# Reshaping a minibinder against an N-acetyltransferase domain-containing protein

Our target was an N-acetyltransferase domain-containing protein from Gammaproteobacteria.

Target sequence: MTNKVIIRSAETRDIAAVLPLMHKLAEFEGYRHQFKVTASSLRTIIEQNNDTGIVVADSADAIVGYLAYYYLPFTYDLSPWLVIKELFVCANARNRGVGQALFAQARHLCASKGGHKIKWEVLTQNHNAQRFYQRCGAQLEDEWRIMSLRVPPA

Starting minibinder: MEKEFKEKLAKLKSAEEIEKLLKEELEKALKEGVSESLEEKVLAVLVRLHDLAVEKQEDPSLAKRFSDLASRVLEVFEEYEKEEEKKQ

Modelled complex:
């Protein structure tokens, strides 16, 4: 069995594989009923590939993981920070370095634009993911809080 | 989506069976008008095909058959949507 995995930007031919993975992440994180991503909206993101992008992990012509990201349009140090919005690896492909490879690509993307910081959120109860990120050199930030406000329909 | 469709789909293990099931649903939608659940059924099929492709990774030619079918399913569904758009 070969473990060769190619990390690359998503292309429109990947939509049929990426959409199911996004649906699985929505189920895992509990927002399946709020999941609104469609083939059309995903095609737009992939084709524009500017401030928002998707990276895939391609193993023998099967997509076994993806990473969705965007760049913050303004930062107080004027550098382009990269935000990881979604990171998912198929259960069958876990512990094979796929998550590390996707994360390494995010570092490359950030550095290629002159950025020096990557940010993301992780569920407080997801200790396995937190340990994985820390082994990759991430630090938990606790000087700031995330605030939200519901905005009623117009 | 109907619970019955998901149960049928979960039992199918070959690309041919899955393709036949979806063709039957598409034919019903074309004959009787657009089904609100057709998009959900297509997504369920894409999920099933992807699961099979990953499961059969050690046999790349078989895994590719599932992935290729998933691409064809999406293409056919997009064509269906364009045809329904013309009728409106």
């Amino acid at each position: 069995m070969t473990n060769k995995v190619i990390i690359r930007s998503a292309e429109t031919r990947d939509i049929a594989a990426v959409l199911p993975l996004m649906h699985k992440l929505a189920e895992f994180e509990g927002y399946r009923h709020q999941f609104k991503v469609t083939a059309s909206s995903l095609r737009t993101i992939i084709e524009q590939n500017n401030d928002t992008g998707i990276v895939v992990a391609d193993s023998a012509d099967a997509i076994v993981g993806y990473l969705a990201y965007y760049y913050l349009p303004f930062t107080y140090d004027l550098s382009p920070w990269l935000v990881i919005k979604e990171l998912f690896v198929c259960a069958n492909a876990r512990n094979r370095g796929v998550g590390q490879a996707l994360f390494a690509q995010a570092r490359h993307l950030c550095a290629s634009k002159g950025g020096h910081k990557i940010k993301w959120e992780v569920l407080t109860q997801n200790h396995n993911a937190q340990r994985f990120y820390q082994r990759c050199g991430a630090q938990l930030e606790d000087e700031w809080r995330i605030m939200s406000l519901r905005v009623p329909p117009a | 989506m109907e619970k019955e469709f998901k149960e049928k789909l979960a039992k199918l293990k070959s690309a041919e069976e899955i393709e036949k099931l979806l063709k039957e649903e598409l034919e019903k939608a074309l004959k009787e008008g657009v089904s609100e659940s057709l998009e959900e059924k297509v997504l369920a099929v894409l999920v099933r095909l992807h699961d099979l492709a990953v499961e059969k990774q050690e046999d790349p030619s078989l895994a590719k058959r599932f992935s290729d079918l998933a691409s064809r399913v999406l293409e056919v569904f997009e064509e269906y949507e364009k045809e329904e758009e013309k009728k409106q």

Every structure and binding outcome here came from computation, and none was measured.

## Helices 3 and 4 and the target's charged residues

We begin with H50K and K87E, which gave a variant expected to be a far weaker binder than its parent, the starting design. On binder helix 3, H50 had rested against target A17, P20 and L21 and hydrogen-bonded to the backbone of target I63. Binder K87, on helix 4, had no lasting contact. The variant could not be placed reliably, so we can only infer that a charged lysine suited that largely nonpolar patch poorly.

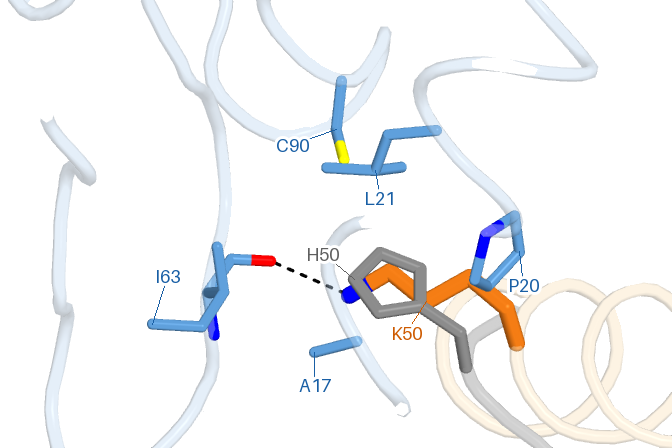
H50K beside target A17, P20, L21 and I63, with the old side chain gray, the new one orange and target residues blue. Throughout, dashed lines are the polar contacts of just the one model drawn; the discussion ignores those that don't recur across predictions.

With Q57H, A70L and S71Y, the expectation was a weaker binder. The binder's loop residue Q57 had hydrogen-bonded to target S59 and leaned on target A62, and histidine kept neither contact. On helix 4, L70 settled against target A16, while Y71 only grazed target R13. The whole binder also shifted, making blame hard to assign.

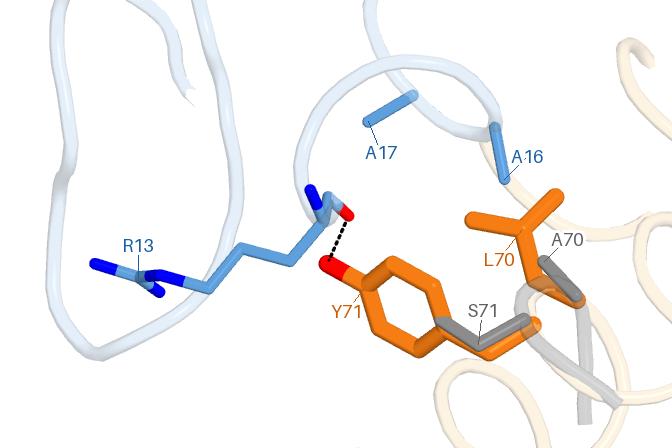
A70L and S71Y near target R13, A16 and A17.

E39Q with E78R was also expected to bind more weakly. Binder position 39 merely brushed target T38 either way. But on helix 4, E78 had formed a salt bridge with target R43, and arginine put two positive charges side by side, a plausible source of the loss. Binder Q57 also gave up its hydrogen bond to the backbone of target S59.

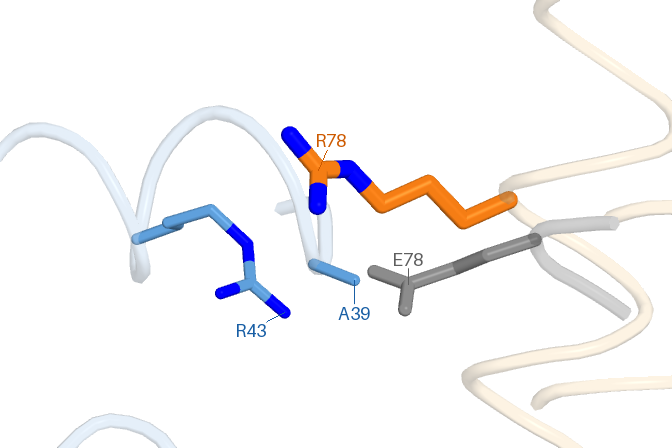
E78R with target A39 and R43.

Next came D51F and A70V, and a much weaker binder was predicted. On helix 3, D51 had made a salt bridge with target K24, which phenylalanine cannot form, whereas binder A70 had scarcely reached target A16. The missing charge is a reasonable suspect, although the variant had no dependable bound structure to inspect.

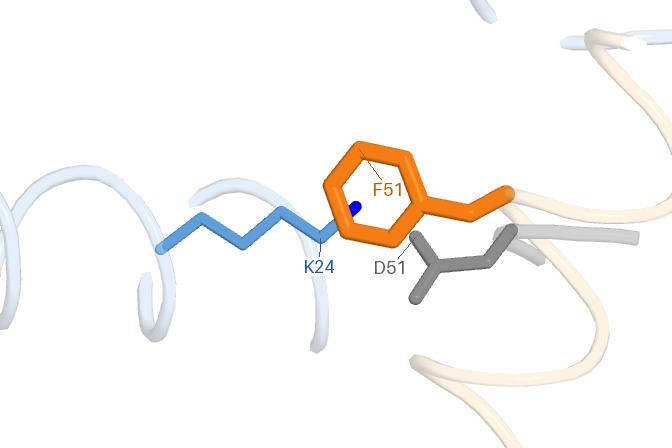
D51F near target K24, with the variant laid onto the parent's pose.

A63S and V76A, both on helix 4, yielded a variant expected to be a stronger binder. Neither position engaged the target consistently, before or after, so the contacts did not explain the gain. Both mutations were carried into the new parent.

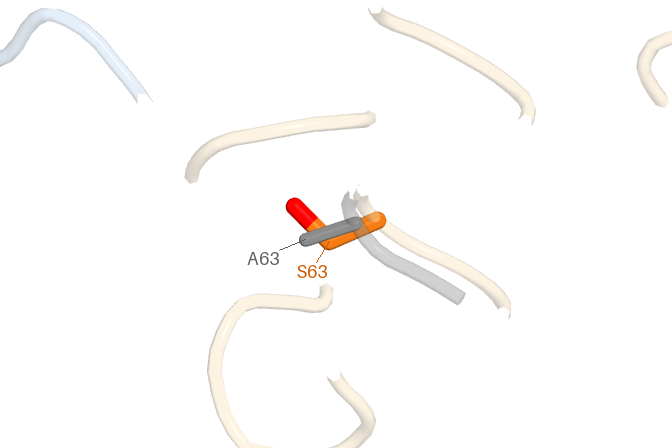
A63S on the binder, with no target residue close enough to be drawn.

For Q57E with E78K, the prediction was far weaker binding. The binder's loop lost its hold on target S59 and A62, the salt bridge to target R43 vanished, and neither new side chain found a steady partner. Binder V54 also came away from target N92, which it had touched in the parent. Either change in charge could have done the damage.

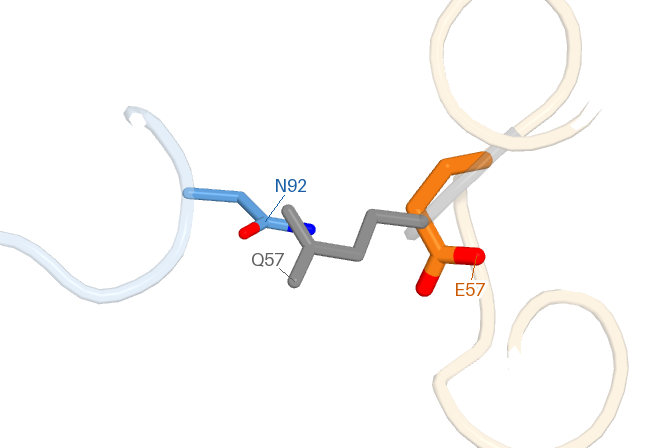
Q57E and target N92, with the old binder laid onto the new pose.

The variant carrying D51E and E78W was expected to be a weaker binder. Glutamate preserved the charge at binder position 51 yet hardly met target K24, suggesting that the salt bridge depended on side-chain length too. Tryptophan lay against target I15, A39 and R43, but the charge pairing was gone and binder L74 lost contact with target A39. The new packing apparently did not make up for these losses.

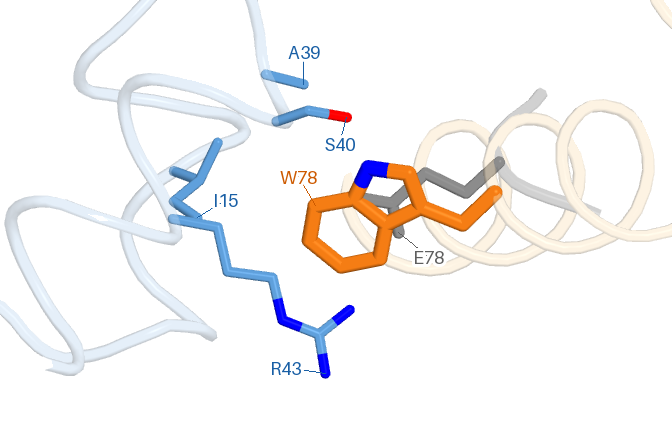
E78W among target I15, A39, S40 and R43.

## The binder's loop and its flanking helices

H50Q and Q57L together produced what was expected to be a stronger binder. Binder Q50 kept histidine's contacts with target A17, P20 and L21, along with the hydrogen bond to the backbone of target I63. In the loop, L57 traded hydrogen bonds to target S59 for nonpolar contact with target V64. Nearby, binder V54 gained packing against target C90 and a backbone hydrogen bond to target N92. This region may have seated more snugly, though neither mutation was tested alone. The variant became the parent.

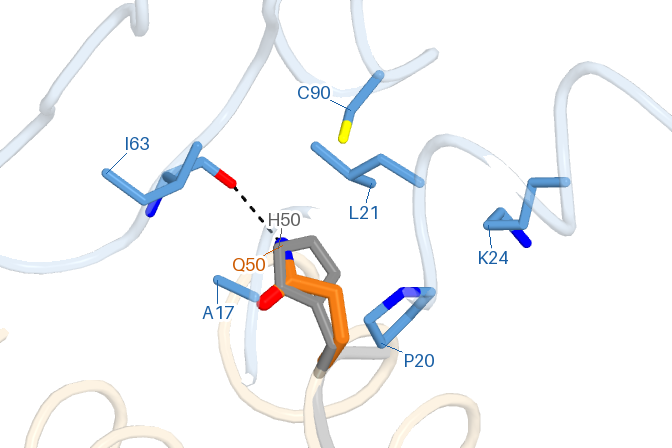
H50Q surrounded by target A17, P20, L21, K24, I63 and C90.

After K6E and S71V, expected binding was about the same. Binder position 6, on helix 1, had no persistent partner in either design, and valine at 71 skimmed target R13 and A16 just as serine had. Binder S67 picked up a hydrogen bond to the backbone of target D61 without evident net benefit, and the parent stayed.

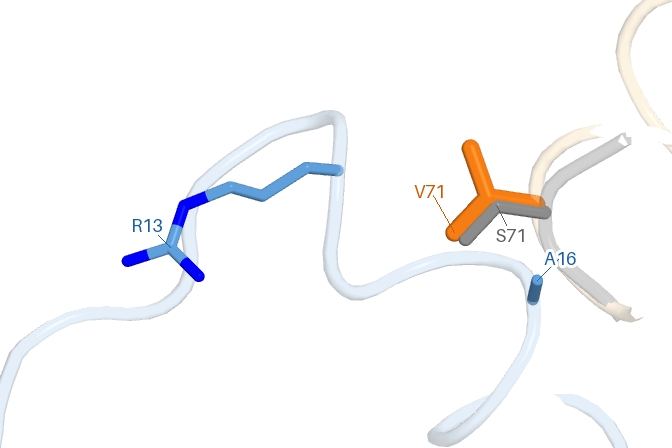
S71V next to target R13 and A16.

L57Y, K64Y and S71W made for a far weaker predicted binder. In the parent, L57 had nestled against target V64, K64 had lightly touched target D61, and S71 had just reached target R13 and A16. Three aromatic side chains may have crowded this face, but no trustworthy pose emerged to show whether they did.

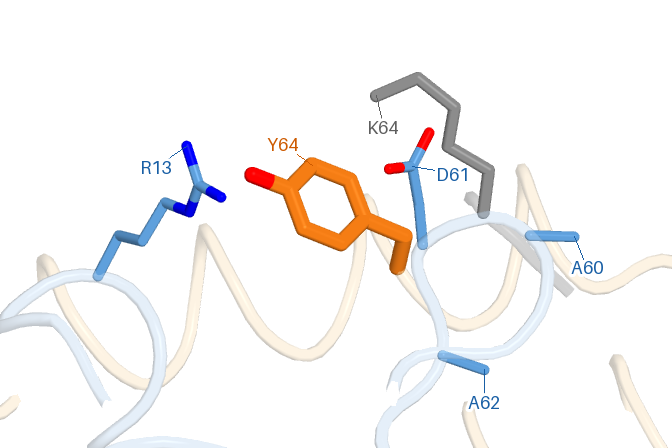
K64Y near target R13, A60, D61 and A62, with the variant laid onto the parent's pose.

Then came V47N with L57Q, expected to bind much more weakly. On helix 3, N47 still touched target P20, but set a polar amide against a nonpolar ring. Binder Q57 recovered a hydrogen bond to target S59 in place of leucine's packing. Although binder V54 and P60 gained contacts with target V64 and A60, respectively, binder L43 left target L19, and V54 lost its hydrogen bond to target N92. Nonpolar character therefore seemed valuable at one or both mutated positions.

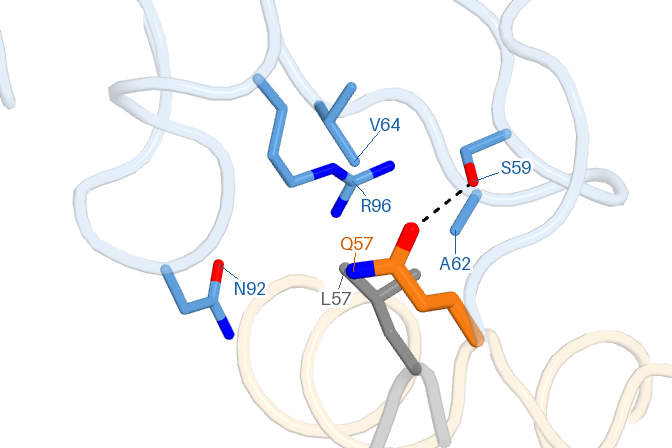
L57Q with target S59, A62, V64, N92 and R96.

## Around target A16 and P20

A far weaker binder was also expected from E39K, L46I and L74Y. The parent's L46, on helix 3, sat against target P20, its L74, on helix 4, fitted among target I15, A16 and A39, and its E39 only brushed target T38. The variant's placement was too uncertain to read contacts from. Perhaps tyrosine was too large and polar for leucine's site, but the other mutations could have contributed.

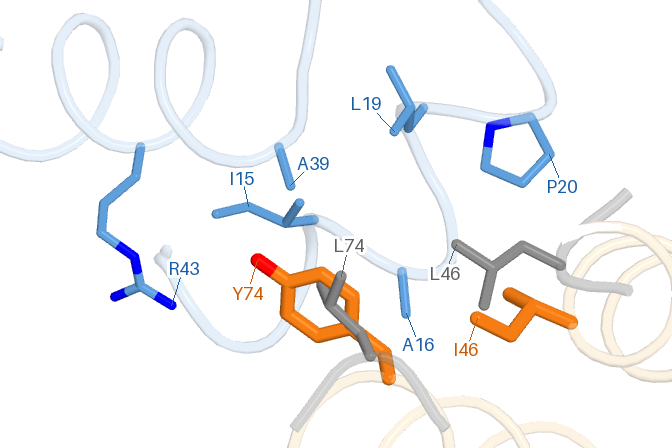
L74Y and L46I with target I15, A16, L19, P20, A39 and R43.

Combining L46V with L57T lowered the expected binding sharply. Binder V46 kept target P20 and added target A16, but T57 made only glancing contacts with target N3, S59, A60 and A62, and binder Q50 slipped off target L21. New packing of binder V54 on target V64, and of binder E78 on target A39, did not compensate. Threonine may have been too short and polar to stand in for leucine.

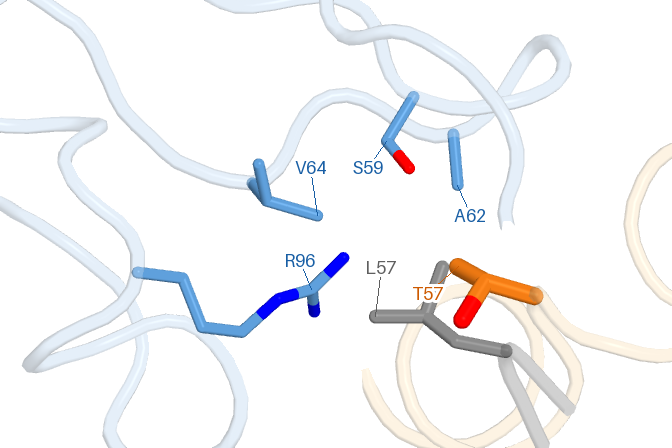
L57T near target S59, A62, V64 and R96.

The Q50N and E78Y variant was predicted to be a much weaker binder. Asparagine, one carbon shorter than glutamine, retained only target P20 and lost the hydrogen bond to target I63, which suggests that reach mattered. Tyrosine packed against target A39 and R43 and hydrogen-bonded to the latter, but could not form a salt bridge. Other contacts rearranged too: binder L57 moved from target V64 to S59, and binder V54 lost its hydrogen bond to target N92.

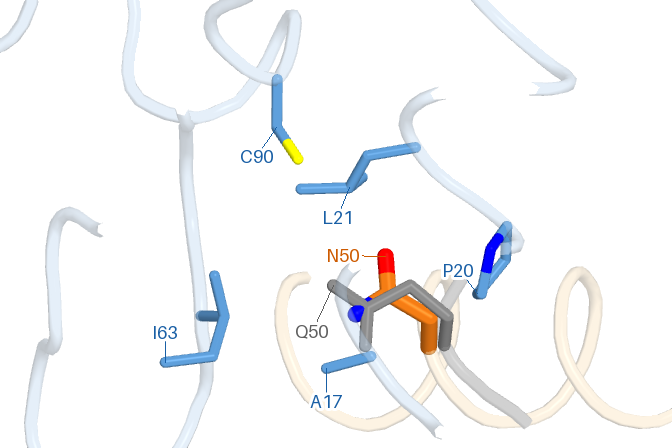
Q50N beside target A17, P20, L21, I63 and C90.

With M1S, K31R and S71V in the binder, stronger binding was expected. Positions 1 and 31 had no stable target contact before or after, and V71, like serine, only grazed target R13 and A16. Binder S67 gained a hydrogen bond to the backbone of target D61. Recall, though, that this bond also appeared when S71V accompanied K6E, with no predicted gain, so the contacts left the improvement unexplained. All three mutations passed into the parent.

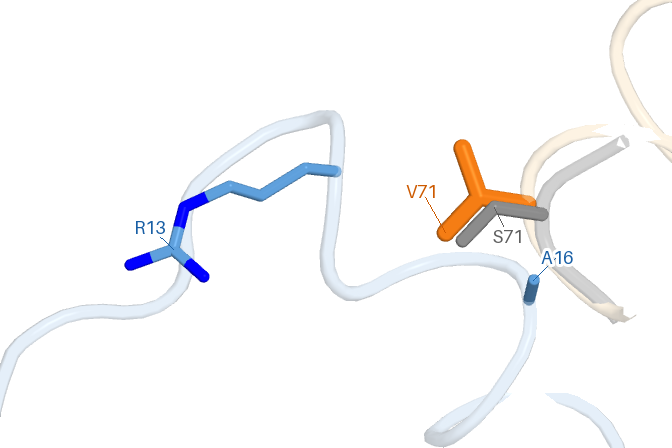
S71V alongside target R13 and A16.

V47Y and S63V gave a variant expected to be a far weaker binder. Binder Y47 kept valine's contact with target P20 and added packing and a hydrogen bond with target H23. Binder V63 pressed against target A62, which serine had scarcely reached. These contacts did not account for the loss, and they remind us that touching more of a target need not help.

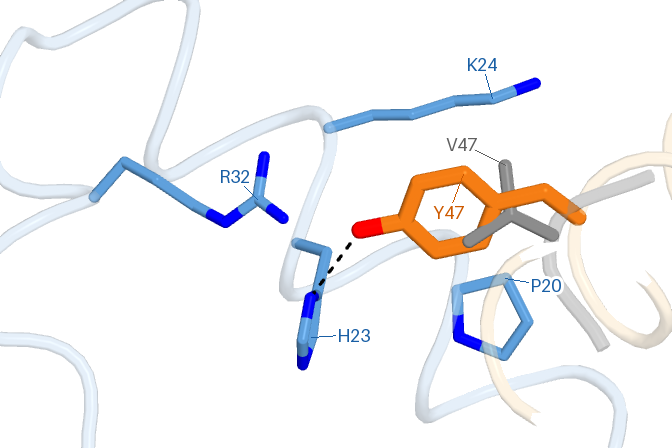
V47Y with target P20, H23, K24 and R32.

## The interface as a whole

The best design carried M1S, K31R, H50Q, Q57L, A63S, S71V and V76A. It was expected to be a far stronger binder than the starting design, and its interface was predicted with confidence.

Final minibinder: SEKEFKEKLAKLKSAEEIEKLLKEELEKALREGVSESLEEKVLAVLVRLQDLAVEKLEDPSLSKRFSDLAVRVLEAFEEYEKEEEKKQ

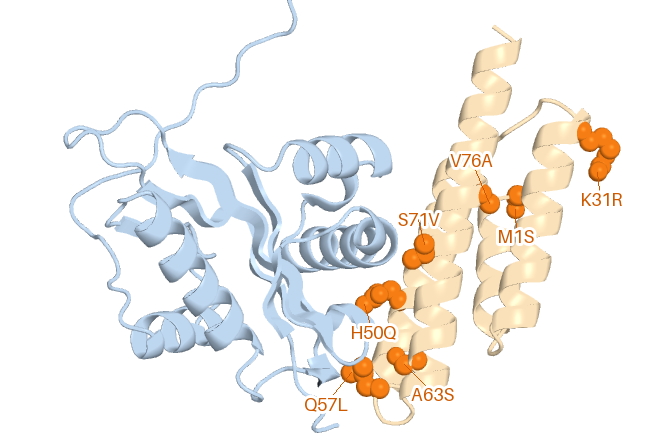
The whole final complex, with the target pale blue, the binder pale orange and side chains that differ from the start as orange spheres.

So what did this target want? Mutations always came in groups, so each preference is an inference. The predictions favored aliphatic side chains against the target's helices: binder L43 on target L19 and H23, binder L46 and V47 on target P20, and binder L74 among target I15, A16 and A39. At binder position 50, they favored glutamine or histidine, able to cover target A17, P20 and L21 while reaching the backbone of target I63. Around the loop, the best design set binder L57 against target V64 and binder V54 against target C90 and N92.

Among polar contacts, the predictions favored aspartate at binder position 51 for target K24 and glutamate at 78 for target R43. The best design also held target D61 through a salt bridge from binder K64 and a hydrogen bond from binder S67 to its backbone.

They disfavored variants with lysine or asparagine at binder position 50, glutamate or phenylalanine at 51, a positive or aromatic residue at 78, asparagine or tyrosine at 47, or a replacement for leucine at 46, 57 or 74. Every variant that introduced phenylalanine, tyrosine or tryptophan was expected to be weaker. Overall, the predictions favored moderately sized nonpolar side chains, a hydrogen bond to the target's backbone from position 50, and acidic partners for target K24 and R43.